# Editing a minibinder against an MmcQ/YjbR protein

The target was a putative DNA-binding protein of the MmcQ/YjbR family, from the Bacteroidota/Chlorobiota group.

Target sequence: MSVEEIQNICRQLPTVTEDIKWGHDLVFSVGEKMFCVVGLDQSPTTASFKVRDDEFEEISNSPGFKPAPYVARYKWVLIEDVNKMKKADWEKYLLQSYELVKNKLPLKVRK

Starting binder, 64 residues: GPEEEEEEEVEKEIKEVEKEIEQTELDEEMDDQVEYGLMMLMRAKNPGEIKEALELLRRLLRKR

In silico complex, binder last:
């Protein structure tokens, strides 16, 4: 799993924007709210994304994952190496994170 | 030493901000901005970036 493959998945989702934030992270947003953060300068490459409340404990305690520091209250998990998860799972979780964020946007921004 | 003291002071500042966030009732807009500031804090790579994130978070909390 590469940064390019993550980009390709996210770019297929409606109204996604991507940006470099804080000088070193590739960030994907919908409605100007982040749903995926990729640590471009880390080796191995890391990423963070949102999960459902009912799966947070299981996923964040899985090997290669942890609760994202400071933002676990928003159900962000951090994967310590993007290669620890298969492409099919990336497609599932990126779509899920996107939908979780999109569904909380004010109605007028969802367009 | 001085480096060790700076790290301890930064850690205290982070805990103070986290506690204030926990104790503050945030509306939806403020919660989104706090989420951004906490992500910035999580992704910070040096004391300067940490201080920038903490300053942002403190400004948000003072406005409410």
């Amino acid at each position: 799993m590469s940064v390019e493959e993550i980009q390709n998945i996210c770019r297929q989702l409606p109204t996604v924007t991507e940006d470099i934030k804080w000088g070193h992270d590739l960030v994907f947003s919908v409605g100007e709210k982040m749903f995926c953060v990729v640590g471009l300068d880390q080796s191995p490459t890391t990423a963070s994304f949102k999960v459902r409340d009912d799966e947070f404990e299981e996923i964040s305690n899985s090997p290669g994952f942890k609760p994202a520091p400071y933002v676990a209250r928003y159900k962000w998990v951090l994967i310590e190496d993007v290669n620890k998860m298969k492409k099919a799972d990336w497609e599932k979780y990126l779509l899920q994170s996107y939908e979780l964020v999109k569904n909380k946007l004010p109605l007028k921004v969802r367009k | 030493g001085p480096e060790e003291e700076e790290e301890e002071e930064v850690e205290k500042e982070i805990k103070e901000v986290e506690k204030e966030i926990e104790q503050t009732e945030l509306d939806e807009e403020m919660d989104d901005q706090v989420e951004y500031g906490l992500m910035m804090l999580m992704r910070a790579k040096n004391p300067g970036e940490i201080k920038e994130a903490l300053e942002l978070l403190r400004r948000l909390l003072r406005k409410r």

The target's site combined aromatic and nonpolar residues (Trp22, Met34, Val37, Tyr70, Val71, Tyr74, Trp76) with polar and charged ones (His24, Asp25, Lys33, Asp41, Lys50, Arg73). The binder met it mainly through its second helix. All structures and binding outcomes here were computed, not measured in an assay.

A script chose each step's edits and applied them to the working design, the best so far.

## Step 1: E22D/R43V

Binder Glu22 had no steady partner, while Arg43 lay against target Trp22 and Val37, salt-bridged Asp25 and hydrogen-bonded Gln42. The edits were predicted to be neutral and were dropped. Val43 still touched target Trp22 and Asp25, and Asp22 paired with target Arg73, perhaps offsetting the lost bonds.

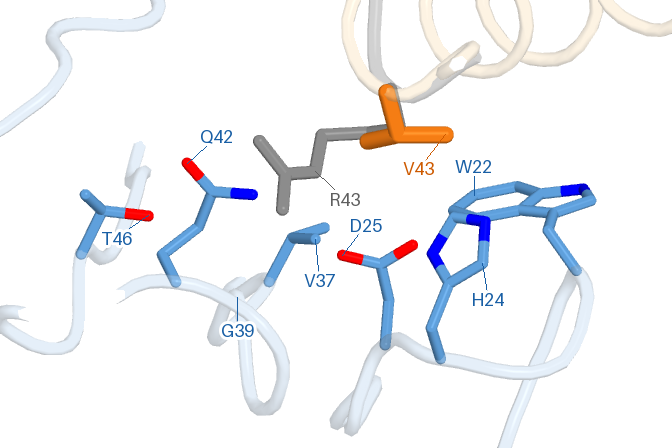
R43V, old side chain gray and new orange, with target residues including Trp22 and Asp25 in blue. The close-ups each come from a single predicted structure, whose polar contacts are dashed; the text counts only contacts that most of the models share.

## Step 2: E18R/D32S

Binder Glu18 rested on target Tyr70, and Asp32 salt-bridged target Lys33. Predicted binding hardly moved, so the working design stayed. Arg18 kept the tyrosine contact and Ser32 hydrogen-bonded the lysine, suggesting that a neutral polar group could serve there.

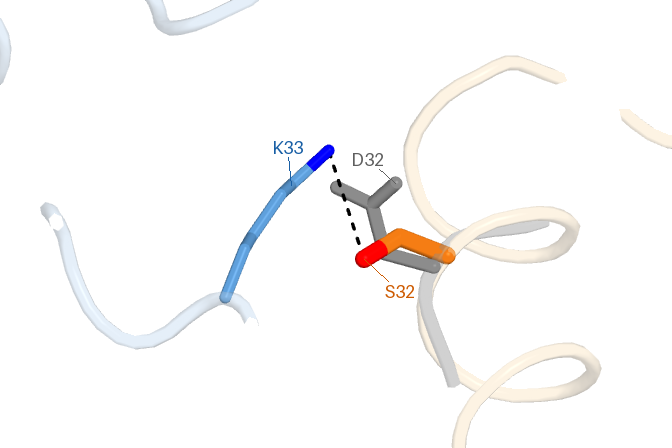
D32S beside target Lys33.

## Step 3: M42S/K45Q

Binder Met42 touched target Pro69, Tyr70 and Leu78. Lys45, in the following loop, met target His24 and salt-bridged Asp41. The modelled interaction got stronger, and this became the working design.

Ser42 hydrogen-bonded the backbone of target Pro69, and Gln45 bonded to target His24 and Asp41. Neutral polar groups may suit these partners, though neither edit was tested alone.

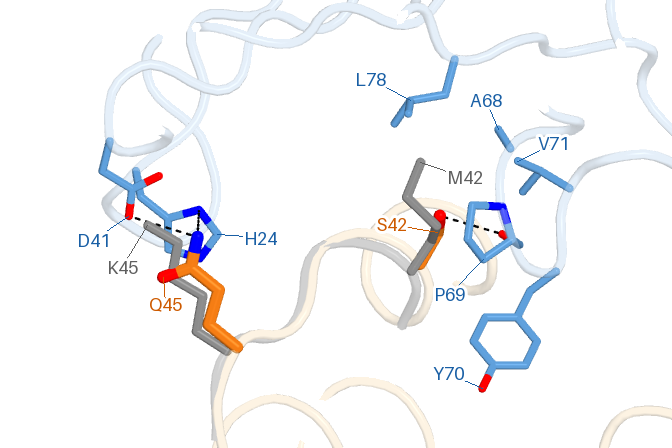
M42S/K45Q with target His24, Asp41 and Pro69.

## Step 4: E22D/M40Q/R43V

Binder Glu22 grazed target Arg73, Met40 leaned on target Trp22, and Arg43 spanned target Trp22, Asp25 and Val37. The set was predicted to be neutral and was not kept. Gln40 added a hydrogen bond to the tryptophan and Asp22 a salt bridge to Arg73, possibly balancing the lost bridge to Asp25.

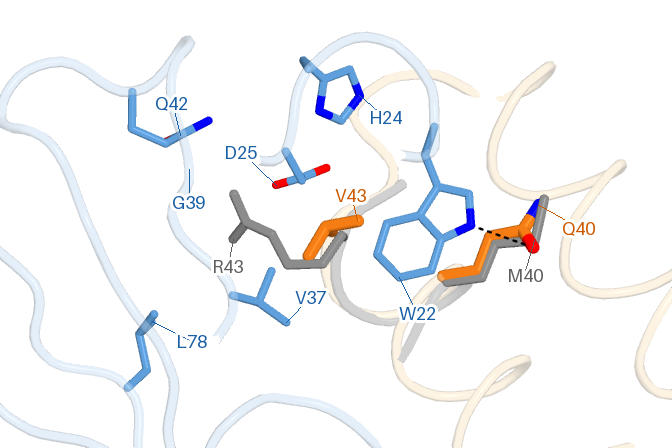
R43V and M40Q near target Trp22 and Asp25.

## Step 5: E18K/M39R/R43Q

Binder Met39 nestled among target Trp22, Met34, Val37, Val71 and Trp76. Glu18 touched target Tyr70, and Arg43 paired with target Asp25. The variant was predicted to bind far worse and could not be placed reliably. Burying a charge in Met39's nonpolar pocket was a plausible cause.

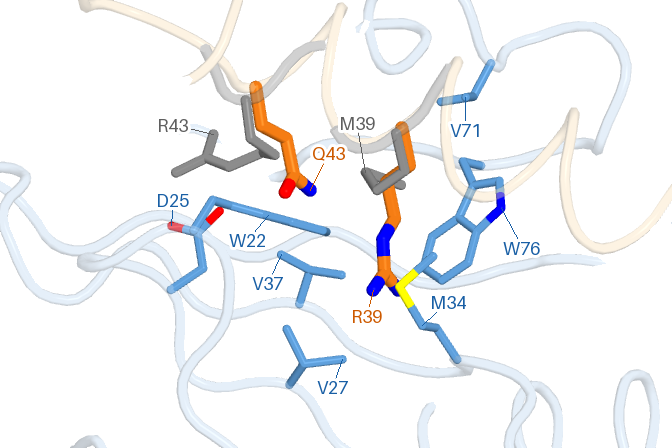
R43Q and M39R overlaid on the earlier pose, with target Trp22, Met34 and Trp76.

## Step 6: I14V/E35I/R43P

Binder Glu35 salt-bridged target Lys50, hydrogen-bonded Trp76 and lay against Tyr74. Ile14 met target Tyr70, and Arg43 paired with target Asp25. The modelled interaction became much weaker. Ile35 retained only the Tyr74 contact, and Val14 scarcely reached Tyr70. Lost polar bonds probably mattered, and proline may also have strained the helix.

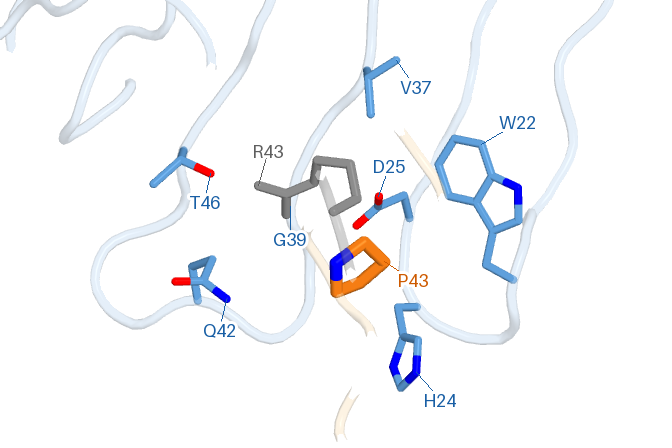
R43P near target Trp22 and His24.

## Step 7: V34I/E35R/M39F

Binder Val34 brushed target Tyr74, Glu35 held target Lys50 and Trp76, and Met39 filled the nonpolar pocket. The result was expected to be a far weaker binder. Ile34 and Phe39 kept their predecessors' neighbours, but Arg35 lost the polar bonds and approached target Lys33, making charge reversal the leading suspect.

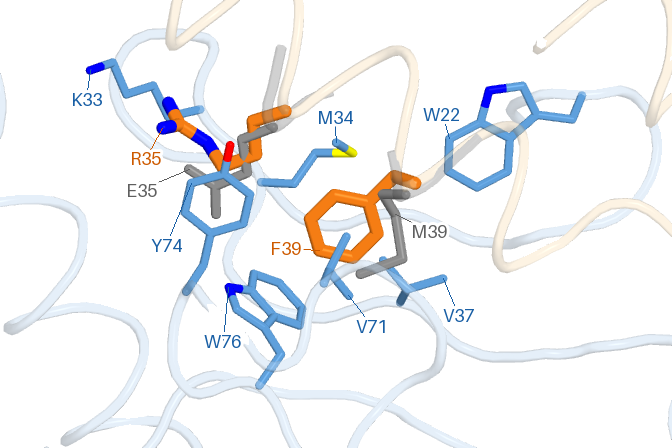
M39F and E35R among target Lys33, Tyr74 and Trp76.

## Step 8: L38V/Q45N

Binder Leu38 skimmed target Pro69, Tyr70, Val71 and Tyr74, while Gln45 bonded to target His24 and Asp41. Predicted binding fell sharply. Yet Asn45 kept those bonds and Val38 settled against Val71 and Tyr74. Binder Ser42 lost its packing against Pro69, but the contacts did not explain so large a drop.

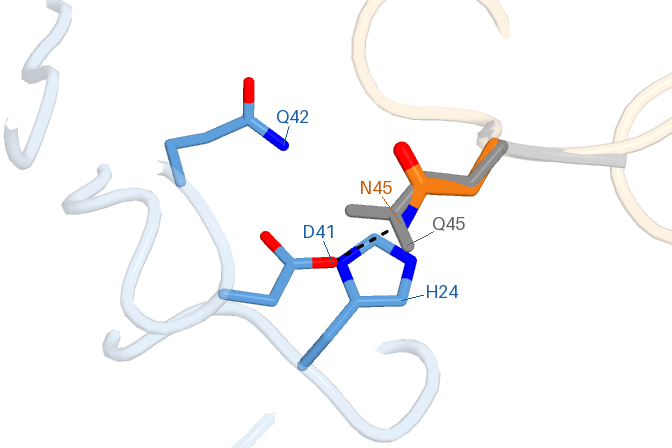
Q45N with target His24 and Asp41.

## Step 9: V10L/R43Q/Q45K

Binder Val10 had no lasting contact, Arg43 salt-bridged target Asp25, and Gln45 bonded to target His24 and Asp41. Predicted binding was about level, leaving the step 3 design in place. Gln43 hydrogen-bonded Asp25, plausibly standing in for arginine, while Lys45 touched His24 without glutamine's bonds.

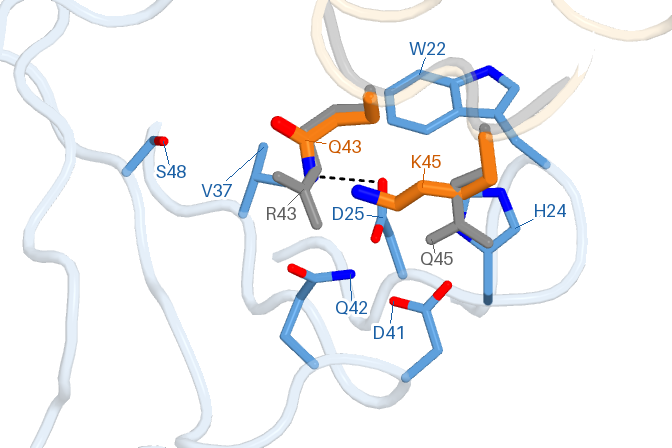
R43Q and Q45K near target His24, Asp25 and Asp41.

## Step 10: E22S/E35D/R43L

Binder Glu22 grazed target Arg73, while Glu35 and Arg43 salt-bridged target Lys50 and Asp25, respectively. The edits were predicted to be strongly deleterious. The binder adopted a different pose, with Asp35 near the like-charged target Asp25 and Leu43 against target Met34, Val71, Tyr74 and Trp76. Aspartate may have been too short to preserve the original bonds.

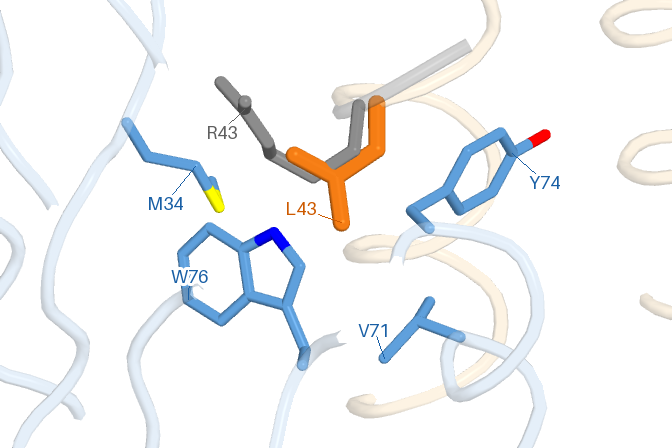
R43L with target Met34, Val71, Tyr74 and Trp76, the old binder overlaid on the new pose.

## Step 11: D31N/E35Y/E49V

Binder Asp31 hydrogen-bonded target Tyr74, Glu35 held target Lys50 and Trp76, and third-helix Glu49 bonded to target His24. This variant was predicted to bind much worse. Asn31 and Tyr35 preserved bonds to Tyr74 and Trp76, but the Lys50 bridge vanished, as did the His24 bonds from binder positions 45 and 49. Those losses likely outweighed tyrosine's extra packing.

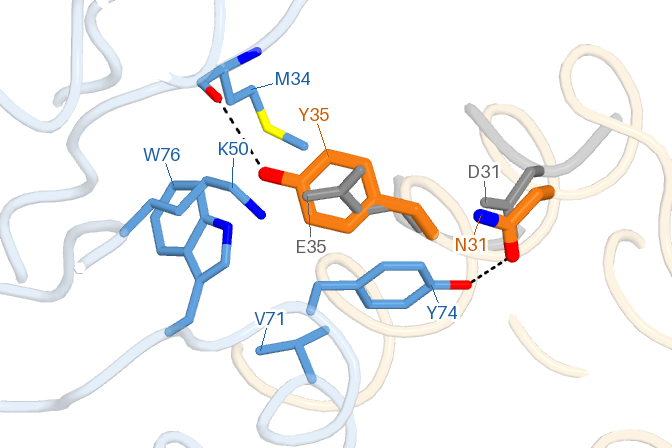
E35Y and D31N with target Lys50, Tyr74 and Trp76.

## Step 12: V10L/Q23A/M40Q

Binder Val10 and Gln23, in the first helix, lacked steady target contacts, and Met40 rested on target Trp22. The combination was predicted to be beneficial and became the working design.

Gln40 kept the tryptophan contact and added a hydrogen bond, while Leu10 and Ala23 found no partners. That bond may have helped, but it also appeared in the neutral step 4, so credit belonged to the set.

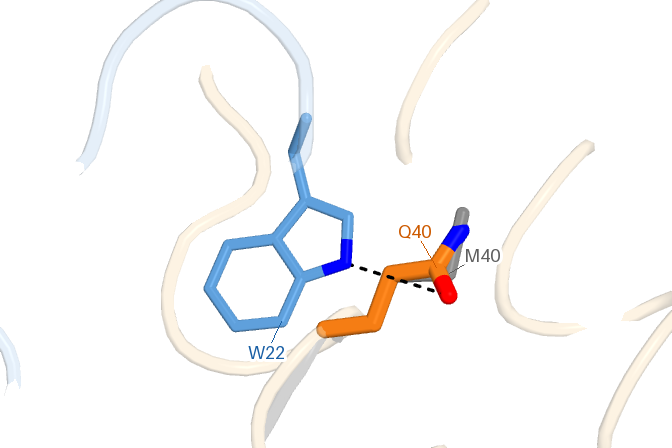
M40Q beside target Trp22.

## Step 13: I21E/D31R

Binder Ile21 lightly touched target Arg73, and Asp31 hydrogen-bonded target Tyr74. The modelled interaction got weaker, although Glu21 bonded to both target residues. Arg31 lost the tyrosine hydrogen bond, and its positive charge may have been unwelcome near Arg73.

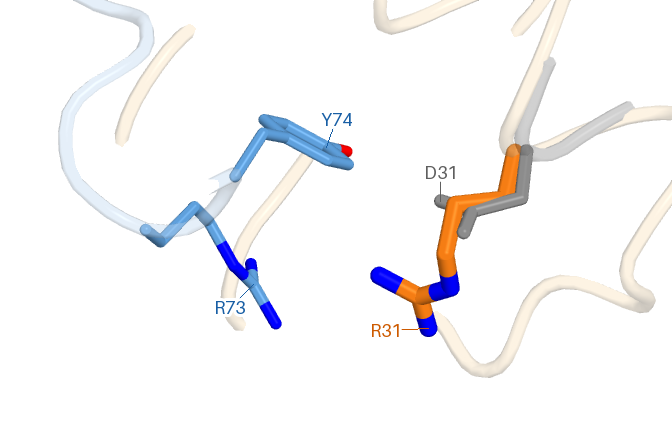
D31R with target Arg73 and Tyr74.

## Step 14: Q33K/V34I/R43V

Binder Gln33 had no regular partner, Val34 brushed target Tyr74, and Arg43 bonded to target Asp25 and Gln42. Binding was expected to be similar, and the edits were set aside. Binder Lys33 and Ile34 gained no contacts. Val43 stayed against target Trp22 and Asp25, suggesting that arginine's bonds were dispensable.

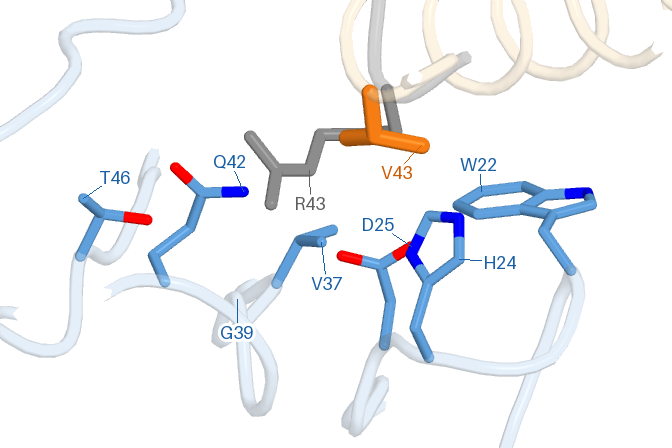
R43V near target Trp22, Asp25 and Gln42.

## Step 15: Y36R/Q40L/L41H

Binder Tyr36 lay against target Lys21, Trp22 and Met34 and, like Gln40, hydrogen-bonded that tryptophan. Leu41 touched target Tyr70. A far weaker binder was predicted. Arg36 made only a bond to the backbone of target Glu32, while Leu40 and His41 kept their packing partners. Losing the aromatic ring and the Trp22 bonds probably hurt.

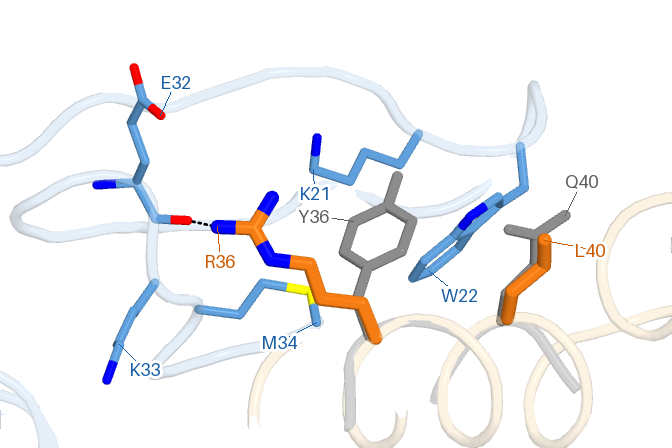
Y36R and Q40L with target Lys21, Trp22 and Glu32.

## Step 16: E22D/V34I/R43V

Binder Glu22 had no stable contact, Val34 skimmed target Tyr74, and Arg43 salt-bridged target Asp25. The predicted effect was neutral, so the working design stood. As in step 1, Asp22 paired with target Arg73 while Val43 gave up arginine's bonds, apparently at little net cost.

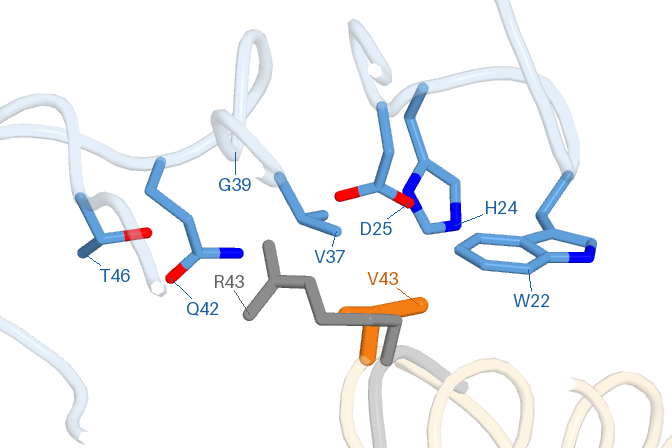
R43V among target Trp22, Asp25 and Val37.

## Step 17: I14M/E18Q/E35L

Binder Ile14 and Glu18 touched target Tyr70, and Glu35 bonded to target Lys50 and Trp76. The modelled interaction weakened greatly. Met14 and Gln18 still met Tyr70, but Leu35 exchanged polar bonds for nonpolar contacts, and binder Tyr36 and Met39 lost interactions with target Trp22. Added packing apparently could not replace glutamate's bonds.

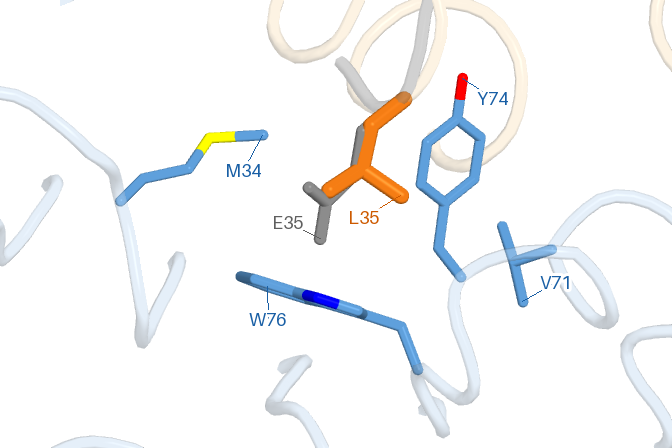
E35L with target Met34, Val71, Tyr74 and Trp76, the old binder superposed on the new pose.

## What this target wants

The best design came from step 12 and carried V10L/Q23A/M40Q/M42S/K45Q. It was predicted to bind better than the start, with a confidently modelled interface.

Final sequence: GPEEEEEEELEKEIKEVEKEIEATELDEEMDDQVEYGLMQLSRAQNPGEIKEALELLRRLLRKR

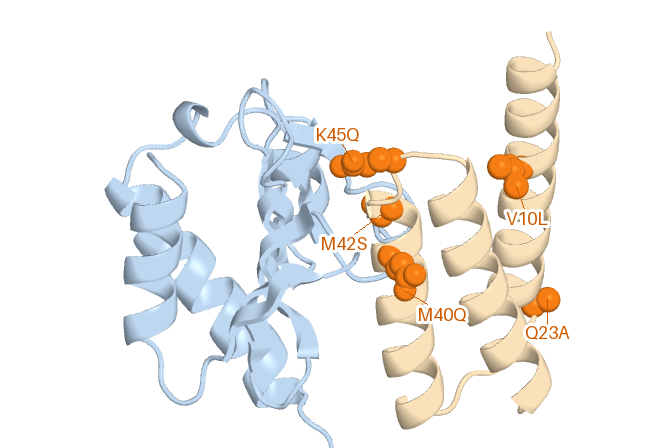
The final complex, target pale blue and binder pale orange, with side chains changed from the start as orange spheres.

The predictions favored an interface carried by the binder's second helix: Glu35 reaching target Lys50 and Trp76, aromatic Tyr36 against target Trp22, and nonpolar Met39 in the pocket. Every variant replacing Glu35 was predicted to bind far worse, though each carried other edits.

Around that core, they favored hydrogen bonds from binder Asp31, Gln40 and Ser42 to target Tyr74, Trp22 and the Pro69 backbone, respectively, and from binder Gln45 to target His24 and Asp41. Binder position 43 accepted arginine, valine or glutamine.

Judging from combined edits, the predictions argued against replacing Glu35, putting arginine at binder positions 31, 36 or 39, placing proline at 43, or shortening Leu38 and Gln45 together.